A tryptophan on a β-strand marks the binding site of this target, a DUF2493 domain-containing protein from Xanthocytophaga. Beside it lie another strand and a helix bearing a lysine and a glutamate. The binder is a nanobody. All structures and outcomes here come from computation, and none from experiment.

Target: MRLAITGSRSIQECAELQEELERLPITEMIHGGAAGVDQLAAAWAISKGIKVTEIKPDYTTYGAGAPHIRNSEIVKQADKVLACWDGESKGTASTIKKAEANGKLLKVITYKPEKQIEQPPEQLELW

Starting nanobody: QVQLVESGGGLVQPGGSLRLSCAASGFTFGIFSMGWYRQAPGKQRELVARFYSDGDTNYADSVKGRFTISGDNAKNTVYLQMNSLKPEDTAVYYCNALRISSGRGGYNERYWGQGTQVTVSS

Here is the predicted structure of the unmutated complex.
Amino acid sequence: MRLAITGSRSIQECAELQEELERLPITEMIHGGAAGVDQLAAAWAISKGIKVTEIKPDYTTYGAGAPHIRNSEIVKQADKVLACWDGESKGTASTIKKAEANGKLLKVITYKPEKQIEQPPEQLELW
Amino acid sequence: QVQLVESGGGLVQPGGSLRLSCAASGFTFGIFSMGWYRQAPGKQRELVARFYSDGDTNYADSVKGRFTISGDNAKNTVYLQMNSLKPEDTAVYYCNALRISSGRGGYNERYWGQGTQVTVSS
């Protein structure tokens, strides 16, 4: 399985991510080269001898739109997408939406700092 | 438990309109998106439209300009306004919800309705 990883730059550790990765039959890991989740997943894949493919934004070609184009390409190349999301980062939410629309969203692991545990908002906007 | 209740299907002439509704109940929190898929006999189920918690939408190319998805946050309900209906739109339409729970170690769950028949014929 070619697995795309997306996630929040704010997440510097996530045991739940590693636990999920260990369960999956991964033949290639695809990521966007961002800080945080991307680096955690890449380091894990390298340690397992799994092929790692990095797709960085092409700002020269696409300017400010480069991250959106790159995220679409990541979803296109992958069989499934696994996200690790702080519940707030817009880039990760956008990639989750793209994966969902293409029937490729495997799982979203939510990882928030302890302060955010006090209340998960309930409604369709938080949803 | 989570339930999705669909309504608004039926028989309509080509060029006509229908409005589908899907009400979600039993959620404690965390609906990320709701939307509609359809399946015609002998075909794979396909995405029609999705409405996201931040107000974004997504449409299949075959329905763009004819169908409009919208949400009513107060009722946990999504609507699909289907205009300029064609025989090719004949299918069972399924409501779907994606929940992404918040908090540490959260997860996503997907829910389906039972489906509602839309038939477009002369």

Numbering is sequential along each chain, without an antibody scheme. Each round edits the baseline, the best design so far.

## Round 1: S53I, D56M, R104I

Q: In CDR2, S53 grazes target L126 and D56 pairs with target K97. CDR3's R104 contacts target Y111 and E114. What if all three become hydrophobic?

A: Predicted affinity decreases sharply, and no reliable pose emerges. Losing salt bridges may matter, but the edits cannot be separated.

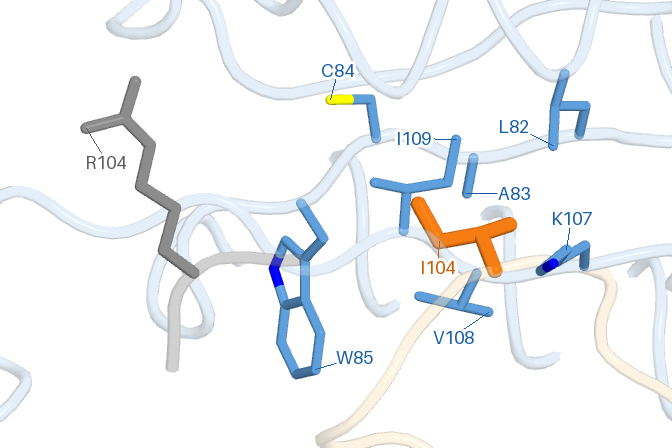
R104I overlaid on the earlier pose near target W85 and V108, with the old side chain gray, the new orange and target residues blue. Throughout, dashed lines are the polar contacts of just the one model drawn; the text follows the consensus of the predictions, so the two can differ.

## Round 2: L98W

Q: CDR3's L98 rests against target E100. How does tryptophan compare?

A: The variant is a poorer predicted binder, with uncertain placement. The large ring may crowd the target helix.

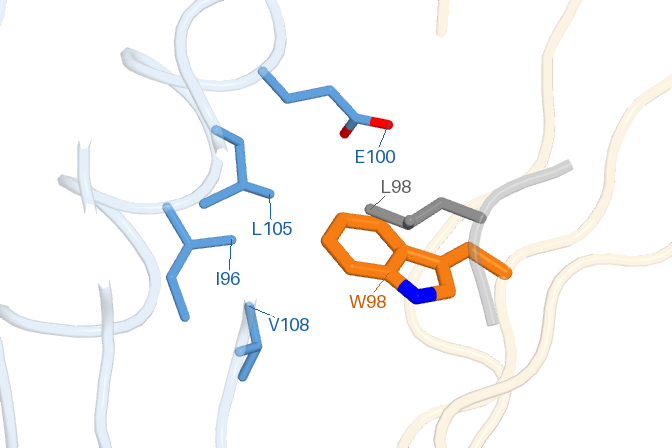
L98W near target I96, E100, L105 and V108.

## Round 3: G30V, R104K, R110K

Q: CDR1's G30 has no lasting contact. In CDR3, R104 meets target Y111 and E114, and R110 pairs with target E100. What do a valine and two lysines do?

A: The calculation disfavors them and gives no dependable pose. Charge is preserved, so arginine's shape or glycine's flexibility may be missed.

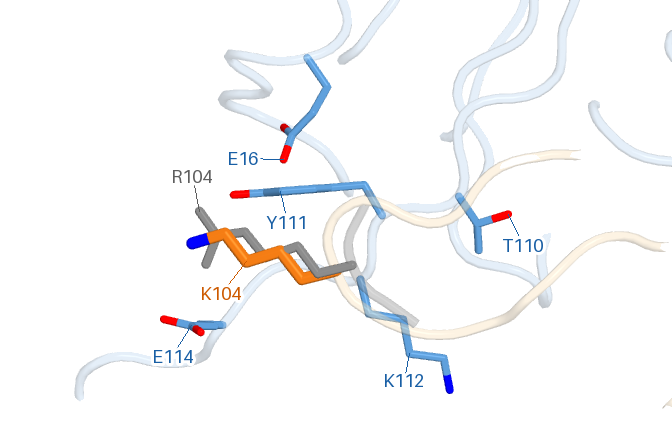
R104K near target E16, Y111 and E114.

## Round 4: S33Y

Q: CDR1's S33 hydrogen-bonds to target E100. What happens when tyrosine supplies the hydroxyl?

A: This design is expected to be a much weaker binder. Its pose is unresolved, but a rigid ring probably fits badly in serine's space.

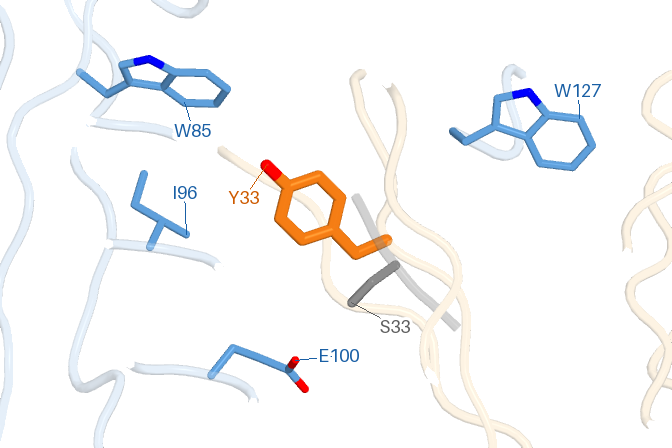
S33Y near target W85, I96 and E100.

## Round 5: F29S

Q: CDR1's F29 makes no consistent target contact. Does serine change anything?

A: Predicted affinity increases, and F29S joins the baseline. S29 also lacks a partner, but binder Y52 gains a hydrogen bond to target K97's backbone, and binder R104 trades target E114 for E13. The effect seems indirect.

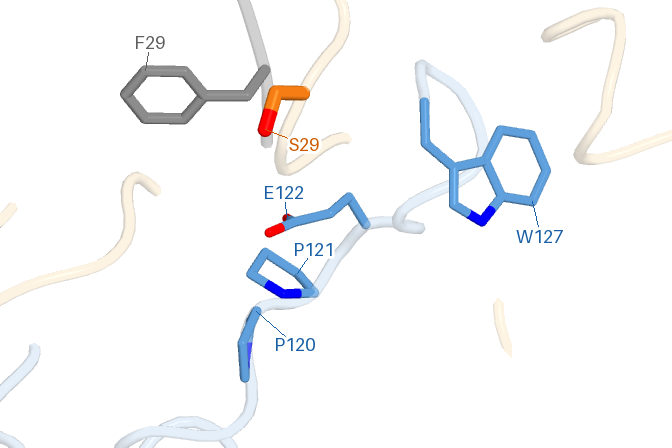
F29S with target P120, P121, E122 and W127.

## Round 6: F32Y, R104Y, G106Q

Q: CDR1's F32 nestles against target W85, I96 and K97. In CDR3, R104 contacts target E13, E16 and Y111, while G106 bonds to target T110's backbone. How do two tyrosines and a glutamine fare?

A: They are strongly disfavored by the calculation, with no convincing pose. A buried hydroxyl, lost salt bridges or a strained turn could each be responsible.

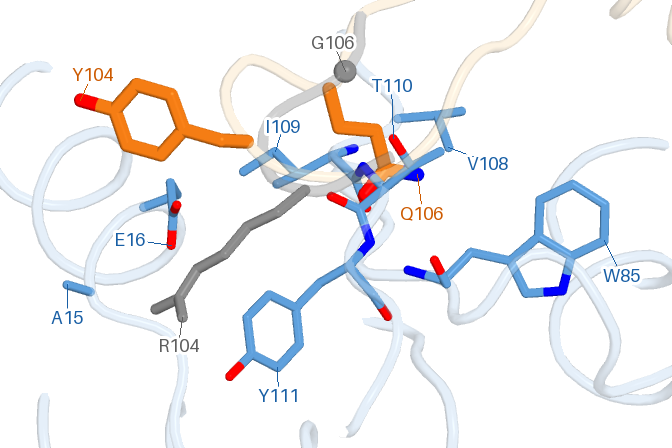
R104Y and G106Q overlaid on the earlier pose near target E16, T110 and Y111.

## Round 7: D54H

Q: CDR2's D54 forms a salt bridge with target K97. What does histidine do here?

A: The nanobody is predicted to bind far more weakly and cannot be placed reliably. Mostly neutral and bulkier, histidine likely sacrifices the charge pairing.

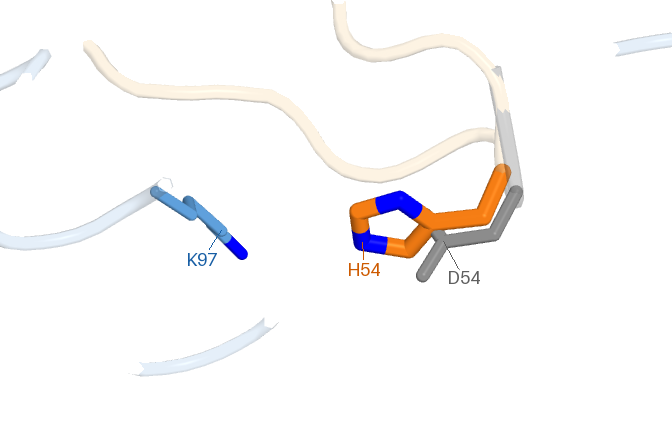
D54H beside target K97.

## Round 8: S33K

Q: What if lysine replaces binder S33, a hydrogen-bond partner of target E100?

A: Predicted affinity is about unchanged, so S33 stays. K33 forms a salt bridge with E100, its flexible chain apparently fitting where tyrosine cannot. Losses elsewhere, including binder L47's contact with target A101, may offset the gain.

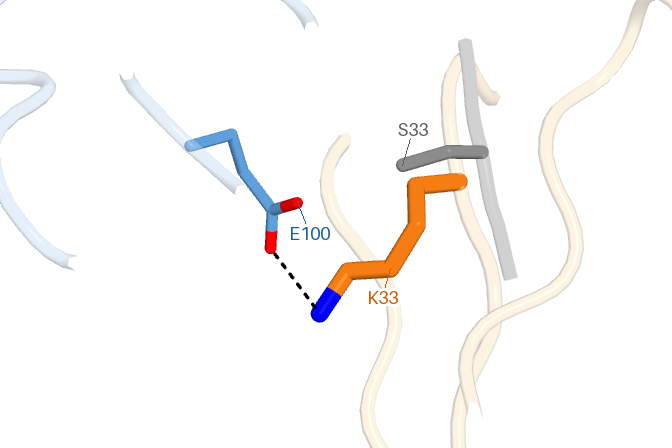
S33K beside target E100.

## Round 9: D54N, N96S, S102A

Q: Binder D54 pairs with target K97. In CDR3, N96 has no regular partner and S102 brushes target T110. What follows from these small substitutions?

A: The result is a far poorer predicted binder without a trustworthy pose. Neutralizing D54 is a plausible cause, given round 7, though it is not isolated here.

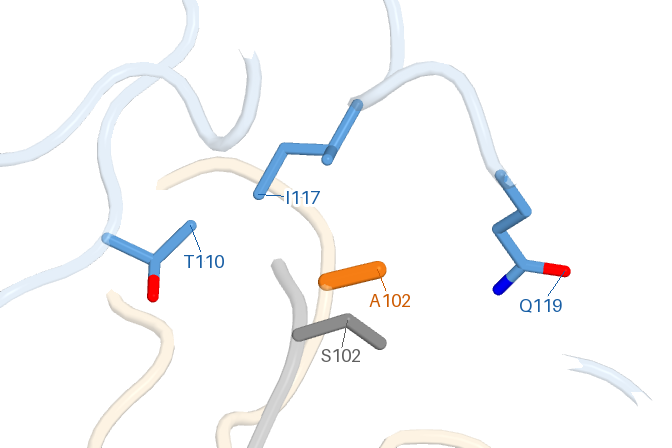
S102A near target T110, I117 and Q119.

## Round 10: G103Y

Q: The backbone of CDR3's G103 hydrogen-bonds to target T110. What does adding an aromatic side chain do?

A: The calculation favors G103Y, and it is carried forward. Y103 lies against target I117 and P120 and bonds to Q119's backbone, while binder Y107 gains contact with target E20 and I109. The broader interface probably helps.

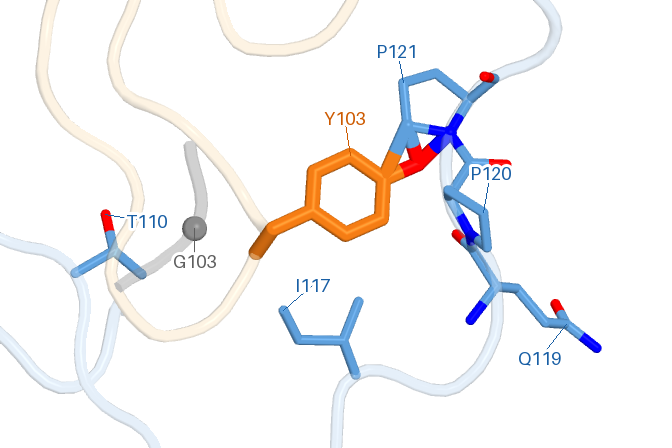
G103Y near target I117, Q119 and P120.

## Round 11: F32P

Q: Binder F32 touches target W85, I96 and K97. How does proline perform there?

A: Predicted affinity decreases steeply, leaving the pose in doubt. Proline removes the aromatic surface and may distort CDR1.

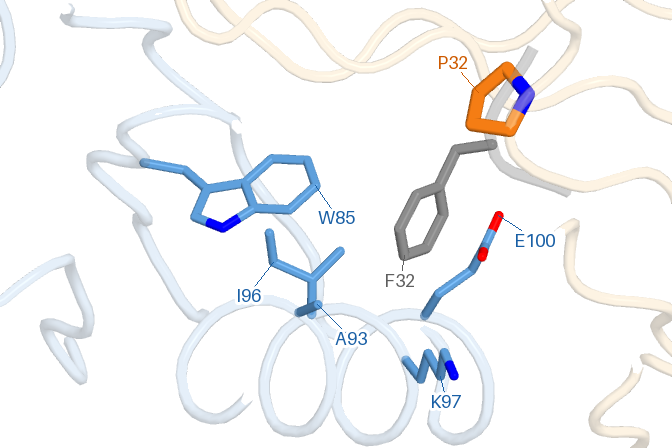
F32P overlaid on the earlier pose near target W85, I96 and K97.

## Round 12: N58L, L98N, N108Y

Q: CDR2's N58 skims target A101. In CDR3, L98 meets target E100, and N108 touches target K107 and bonds to V108's backbone. What if all three change?

A: A much weaker binder is expected. N98 hydrogen-bonds to E100 and Y108 reaches target L105, but the pose shifts, losing backbone bonds from binder positions 106 and 108 to target T110 and V108. That disrupted pairing may outweigh the new contacts.

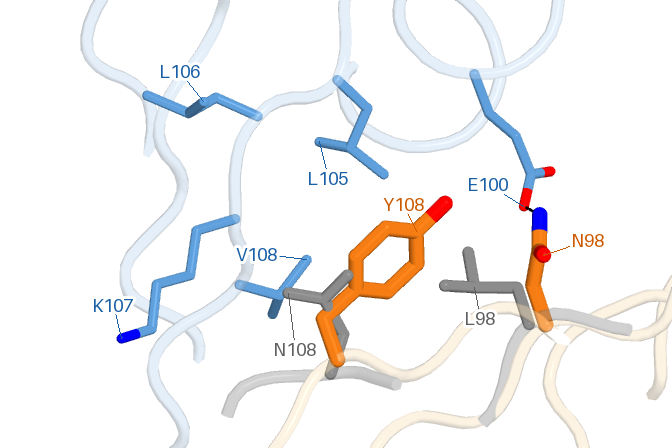
N108Y and L98N near target E100, K107 and V108.

## Round 13: L98W

Q: Binder L98 still leans on target E100. How does tryptophan fare alongside F29S and G103Y?

A: It is heavily disfavored by the calculation, and no clear pose appears. As in round 2, space seems limited.

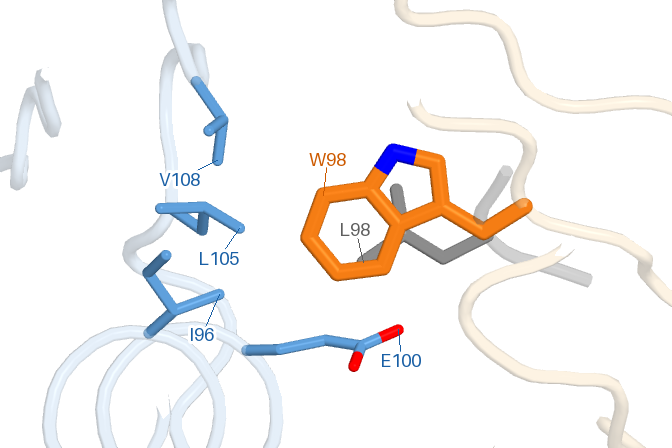
L98W with target I96, E100, L105 and V108.

## Round 14: N108D

Q: Binder N108 sits against target K107 and bonds to V108's backbone. What does a negative charge do?

A: The variant is predicted to bind more tightly and becomes the baseline. D108 keeps those contacts, while binder R110 leaves target E100 for the backbone of L105 and L106. Attraction to K107 may contribute, although no salt bridge to it appears.

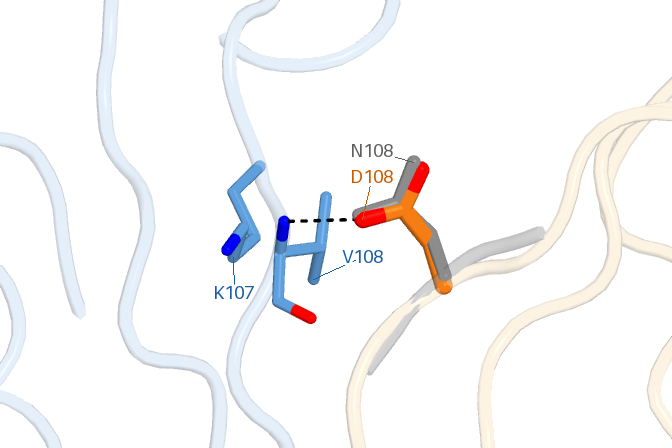
N108D beside target K107 and V108.

## Round 15: S101L, S102I, R104Q

Q: In CDR3, S101's backbone bonds to target T110, S102 has no stable partner, and R104 touches and hydrogen-bonds to target Y111. What do two aliphatic residues and a glutamine change?

A: They give a better predicted binder, and all three are kept. In a shifted pose, I102 contacts target W85, D86, G87, T110 and K112. L101 retains the backbone bond, and Q104 still touches Y111. Isoleucine's packing may help, but credit belongs to the set.

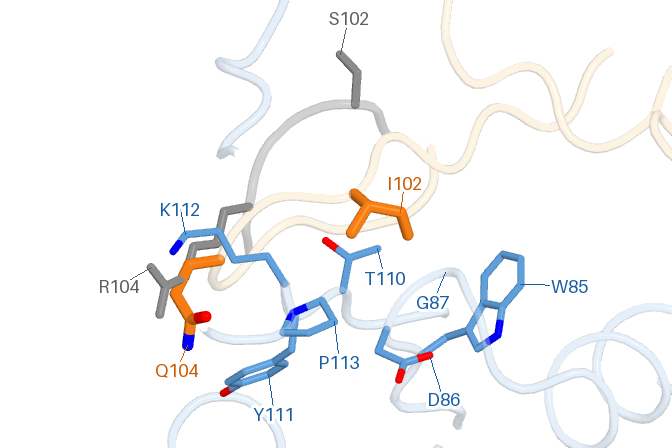
R104Q and S102I near target W85, T110, Y111 and K112.

## Round 16: F32V

Q: Binder F32 lies against target W85, I96 and K97. What about a smaller hydrophobic residue?

A: With valine, the design is predicted to bind much more weakly, so F32 stays. V32 holds no persistent contact and is probably too short to reach this patch.

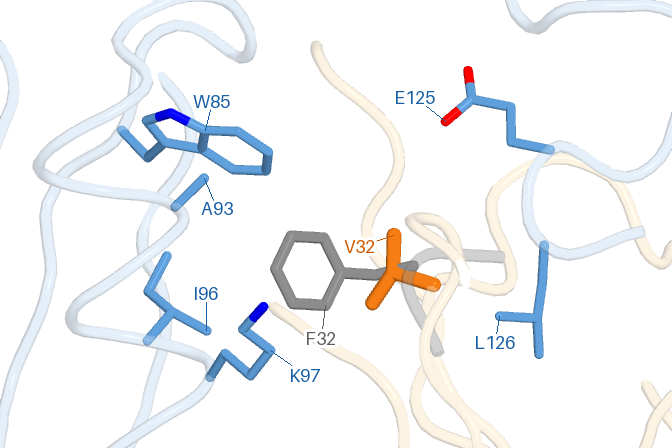
F32V near target W85, I96 and K97.

## What the target wants

The best design carries F29S, S101L, S102I, G103Y, R104Q and N108D, and is a far better predicted binder than the start, with a confidently modelled interface.

Final nanobody: QVQLVESGGGLVQPGGSLRLSCAASGFTSGIFSMGWYRQAPGKQRELVARFYSDGDTNYADSVKGRFTISGDNAKNTVYLQMNSLKPEDTAVYYCNALRILIYQGGYDERYWGQGTQVTVSS

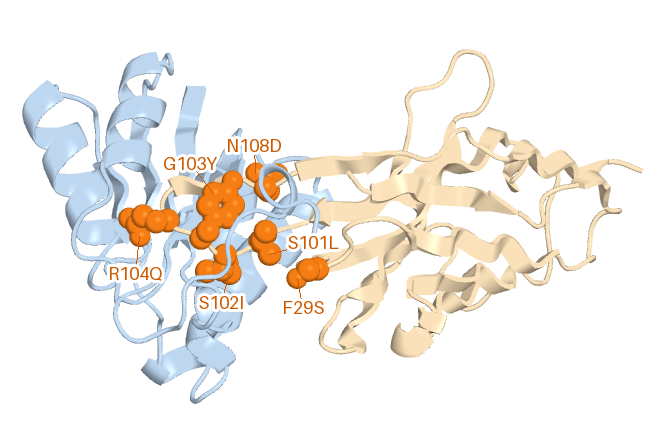
The final complex, with the target pale blue, the binder pale orange and changed side chains as orange spheres.

The predictions favor hydrophobic cover for target W85: phenylalanine at binder position 32, accompanied in the best design by I100 and I102. Along the helix they favor complementary charges, with binder D54 and D56 facing target K97 and binder R50 facing target E100. Near E100, serine or flexible lysine suits binder position 33, and leucine suits 98.

Along the target strand from V108 to T110, the favored designs pair backbones through binder G105, G106 and position 108, where aspartate is preferred. Serine at binder position 29 and tyrosine at 103 are also favored, although Y103's initial side-chain contacts do not persist in the final pose.

The predictions argue against replacing binder F32 with small side chains, removing D54's charge, or putting large rings at 33 or 98. Less certainly, they also discourage disturbing CDR3's backbone pairing.